# Side-chain swaps in a minibinder against a Dyadobacter connector protein

A tryptophan lies on a strand of the head-tail connector protein from an unclassified Dyadobacter, with greasy side chains nearby and loops rich in lysine and arginine. A helical minibinder of 89 residues is modeled against this patch. All structures and binding changes here are computed, and none is measured.

Target, possibly one domain of the protein: MSQLTYPFIATRYTDEIVSLAEAREWLRVDIGGYEDDDNTIIALIQSAIDYVEKKCNLSLGVSDYEWHTFSLPCAMRDTYFVRSITSIQEKTSSGLVAIDPSNYELVPASKRRHLILWKNGYFNNGSGFLVKFKAGFDEDEVPPTLLMAIRALIAGWFDGREDAINEKKTLSDKLIATYRIGYAG

Starting binder: SEKVIKLVFNFFFLMKQFKEFVKDYISDKKNKKEDFDEEDFKKYKFVKKLFIKELKKLIKLLKKETKDKKLIKYLIKKFYKLLKEIANL

Structure prediction before any mutation:
């Protein structure tokens, strides 16, 4: 049975998912356009990335996560595309004590699910653990579908008309649905 | 003994983890139309083998740590019950 705790991003990687040049090309804004458009486009890029990451509950760049558990961690159901376990530490009265990595293995259970397999008869009935792990897409791995969702949001917001915003948001939400982890919260 | 108690807890922990993994696979298969392919099935079979391997290792370790044959028989019975349950899915 999964715990009521959820991983959170400790250090977010947000660089270069969409460049200003790419966004200008998408919006058909000529190279050498006025500076005010560039600042607006930069803000829209960041907002679109934030929207998509929130909606699909995924990092679009490999980020450092922390997950606090009340029992020995096992299924990683709330964050997909897990890359590696950095450490698992037991919370003790004298601080965090690392568990020997030979006692566990990150196992890809499907394309989007990972689990922690405890090995060698390892047992720990401690009351608190801290899992540090890396998850998300590398730069070249971001699915074209999610990039198109980002593009749609930027285009709608750059247009600024309510009907355009609503149309592009609907398209973006449909594109995101393929990659959304099984629940919003 | 303390070692035996720890191994029994980990045995049931792994049994629970294995059952939840299989339930997740079946749920994903029902809900993921075109995204669920032969690679996901190959991973499923591989992960099942890993769970079975670790549970068998735990039973071997328990046999070395205790002479309580009633406990060992009980744990093996629970393990085979789970395997039968999974086979019917």

Each mutant makes one swap in the binder and is compared with the current lead, which at first is the starting design.

## L58K

Binder L58, in helix 2, rests against target G121. The predicted affinity of L58K comes out far behind the current lead's. The model finds no convincing pose, so there are no new contacts to explain the drop, and leucine stays.

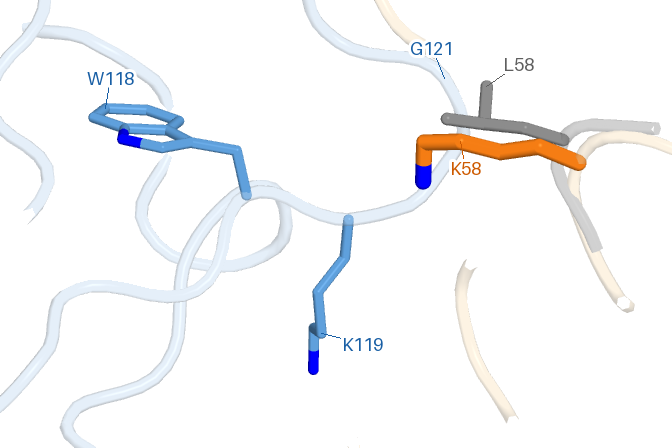
L58K near target W118, K119 and G121, with the old side chain gray, the new one orange and target residues blue. Throughout, dashed lines are the polar contacts of just the one model drawn; the description keeps to bonds found in a majority of the models.

## D37K

D37, in a binder loop, forms a salt bridge with target K111. When D37K is modeled, the complex is destabilized. The lysine finds no lasting partner, binder D24 and D28 lose their bridges to target R77 and R113, and binder F13 leaves target L72. A positive charge facing a positive loop probably shifts the whole binder.

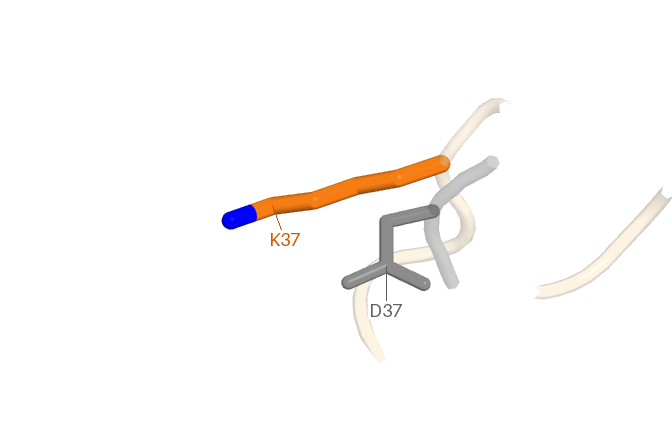
D37K, with the earlier binder overlaid on the new pose and no target residue near enough to be drawn.

## K57E

K57, in helix 2, only grazes target N120. The K57E mutant should bind less tightly than the current lead, by prediction. The glutamate makes no consistent contact, while binder D37 loses its bridge to target K111 and binder D40 stops packing there. The local contacts do not explain these distant losses.

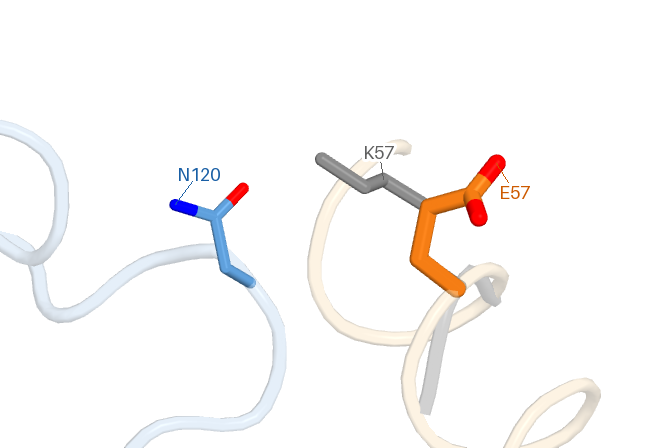
K57E beside target N120.

## E54N

E54, in helix 2, lies against target L117 and K119 and hydrogen bonds to the backbone of N120. Set against the current lead, E54N falls behind in computed affinity. The asparagine merely brushes L117. One carbon shorter and uncharged, it seems unable to cover the strand and reach the loop beyond.

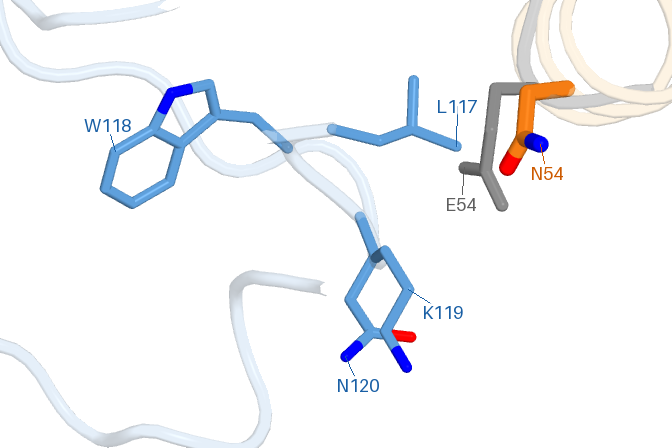
E54N with target L117, W118, K119 and N120.

## D28Q

D28, in helix 1, leans on target R113 and forms a salt bridge with it. Modeling D28Q gives a less stable complex. The glutamine hydrogen bonds to target S110 instead, and this neutral bond apparently does not repay the loss of a charge pair.

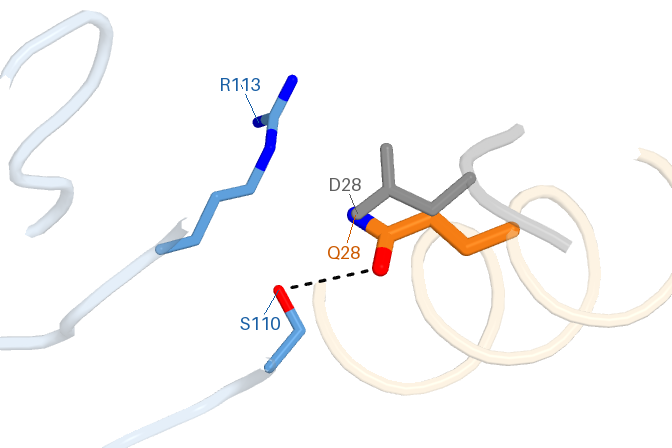
D28Q with target S110 and R113.

## K6W

K6, early in helix 1, makes only glancing contact with target F123. K6W is expected to bind far less tightly than the current lead. No reliable pose emerges, leaving the cause unclear. An aromatic neighbor on the target does not guarantee room for another large ring.

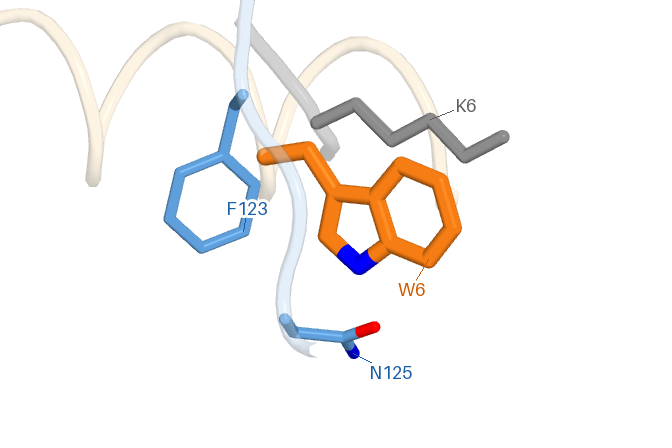
K6W near target F123 and N125.

## D24K

D24, in helix 1, sits against target R77 and R113 and forms a salt bridge with R77. In predicted affinity, D24K probably trails the current lead. The lysine just skims R113 and the bridge is gone, although binder K43 gains packing on target K111. Repulsion from the arginines would fit this uncertain result.

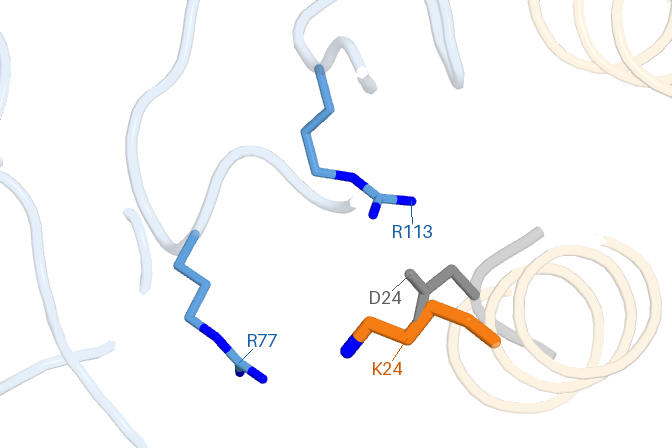
D24K with target R77 and R113.

## F13A

F13, in helix 1, nestles against target L72 and the tryptophan, W118. With F13A, the modeled complex loses stability. The alanine touches target F123 but neither former partner, and binder D40 no longer packs against target K111. A methyl group is likely too small to cover the hydrophobic surface that the ring buried.

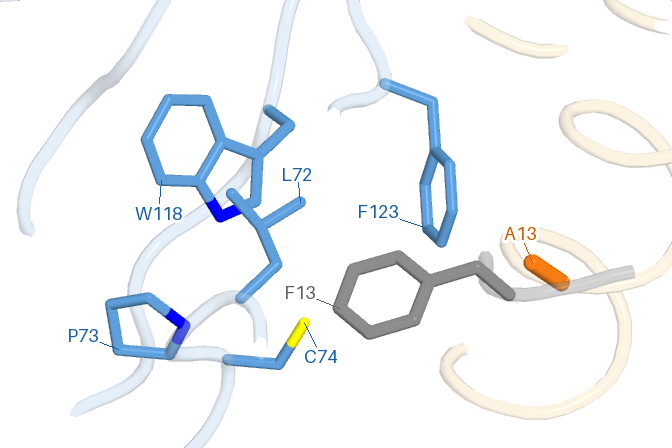
F13A among target L72, P73, C74, W118 and F123.

## F9A

F9, one helical turn earlier, rests on target F123. F9A is predicted to bind about as well as the current lead. The alanine still touches F123, suggesting that this ring adds little. Two phenylalanines on the same helix can thus differ greatly in importance. With no gain, the swap is not kept.

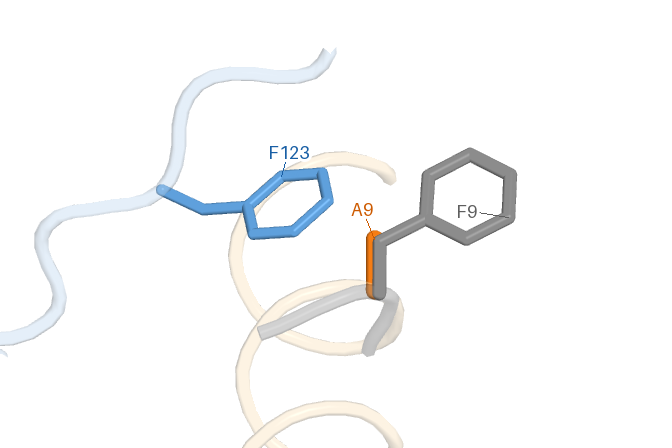
F9A beside target F123.

## Q17N

Q17, in helix 1, contacts target C74. The computed affinity of Q17N comes out below the current lead's. The asparagine still reaches C74, but binder D40 loses its salt bridge to target K111. The shorter side chain, which also suits helices less well, may subtly change how the binder sits.

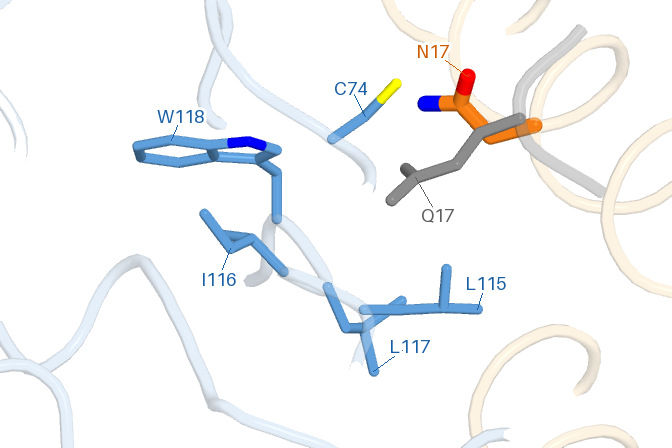
Q17N with target C74, L115, I116, L117 and W118.

## K43R

K43, in helix 2, lies against target S110. When K43R is modeled, the complex is stabilized. The arginine spreads over target P108, S110 and K111. Since the charge is unchanged, broader coverage of this loop is the likely benefit. The mutant becomes the current lead.

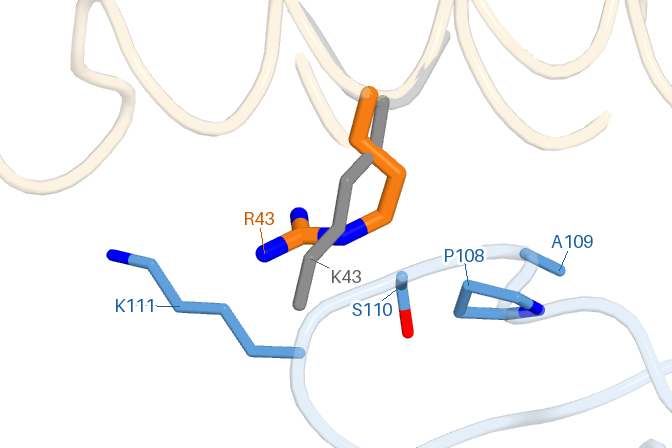
K43R against target P108, A109, S110 and K111.

## L7D

L7, in helix 1, sits against target G121. L7D is expected to bind much more weakly than the current lead, and the model cannot place it with confidence. Glycine leaves its backbone open to close packing, and burying a carboxylate there could be costly, though no contacts are available to confirm this. Leucine stays.

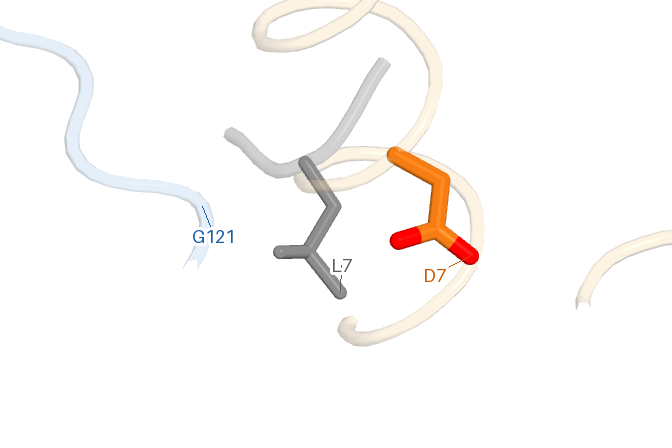
L7D near target G121.

## R43I

Binder R43 covers target P108, S110 and K111. The predicted affinity of R43I comes out ahead of the current lead's. The isoleucine keeps those partners and adds A109, while binder E39 now packs against target K111.

From lysine through arginine to isoleucine, each step covers more of the loop, which suggests that packing matters more here than charge. Removing a positive charge near K111 may also help. R43I is carried forward.

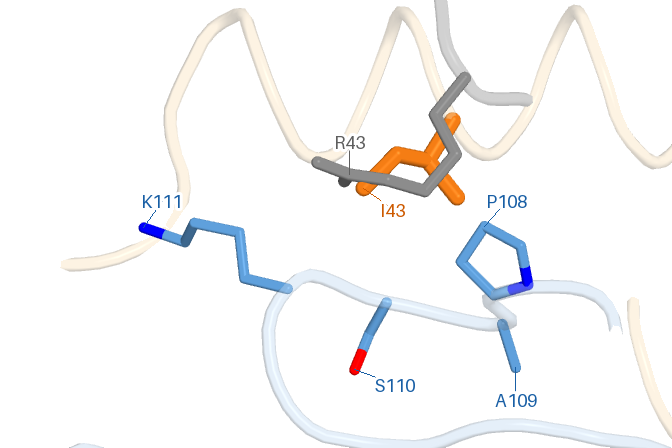
R43I against target P108, A109, S110 and K111.

## L58R

Binder L58 still rests on target G121. Modeling L58R leaves the stability of the complex about unchanged. The arginine keeps that contact and hydrogen bonds to the backbone of target W118. Elsewhere, binder D24 gains packing on target R77, and binder N10 loses packing on target Y122.

The gains may simply offset the costs. Lysine fared far worse here, though in an earlier lead, so positive charge alone cannot explain both results. The current lead keeps leucine.

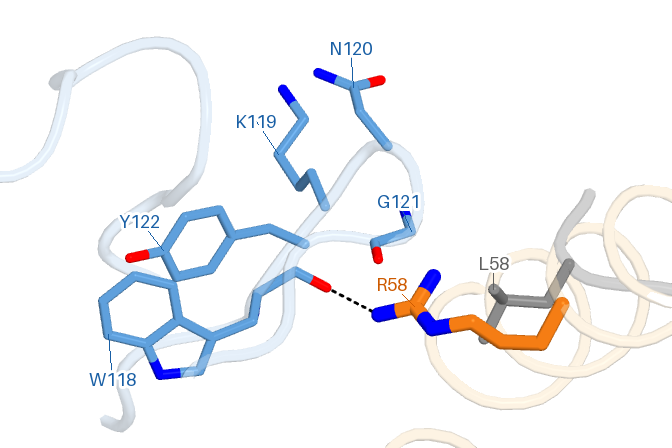
L58R with target W118, K119, N120, G121 and Y122.

## N10S

In the current lead, N10 of helix 1 hydrogen bonds to the backbone of target G121 and Y122, and packs against both and F123. N10S is predicted to bind more tightly. The serine keeps the hydrogen bonds but packs only on G121, and binder D35 gains a salt bridge with target R112. A smaller side chain may satisfy the same backbone with less crowding, letting the binder settle. This swap is kept.

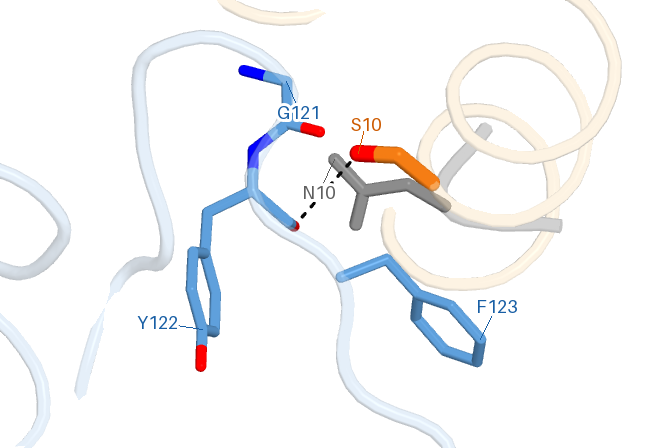
N10S with target G121, Y122 and F123.

## What the target wants

The best design is N10S+K43I, with position 43 reached by way of arginine. It has a confidently modeled interface and is predicted to bind far better than the start.

Final binder: SEKVIKLVFSFFFLMKQFKEFVKDYISDKKNKKEDFDEEDFKIYKFVKKLFIKELKKLIKLLKKETKDKKLIKYLIKKFYKLLKEIANL

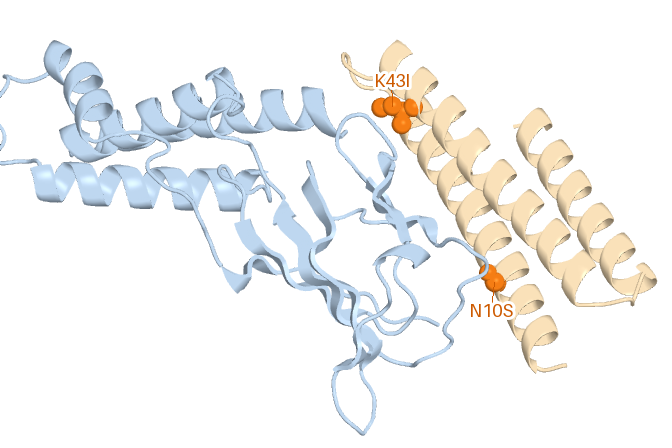
The whole final complex, with the target pale blue, the binder pale orange and the side chains that differ from the start as orange spheres.

The predictions favor a large hydrophobic side chain at binder position 13, against target L72 and W118, and isoleucine at 43, along the target loop from P108 to K111. Binder F21, V47, L50 and F51 cover target V107, A109, L115 and L117, although they are untested. The ring at binder position 9 appears dispensable.

Around target G121, the model favors leucine at binder position 7, leucine or arginine at 58, and a small hydrogen-bonding serine at 10. Binder E54 and Q17 both do better than asparagine.

The target's basic residues favor acidic partners. Binder E20 and D24 pair with R77, D37 and D40 with K111, and D35 with R112. Binder D28 is also preferred to glutamine, although its bridge to target R113 is absent from the final model.

The predictions argue against lysine at binder positions 37 and 58 and probably 24, aspartate at 7, tryptophan at 6 and glutamate at 57. Even positions that scarcely reach the target can matter to the modeled complex.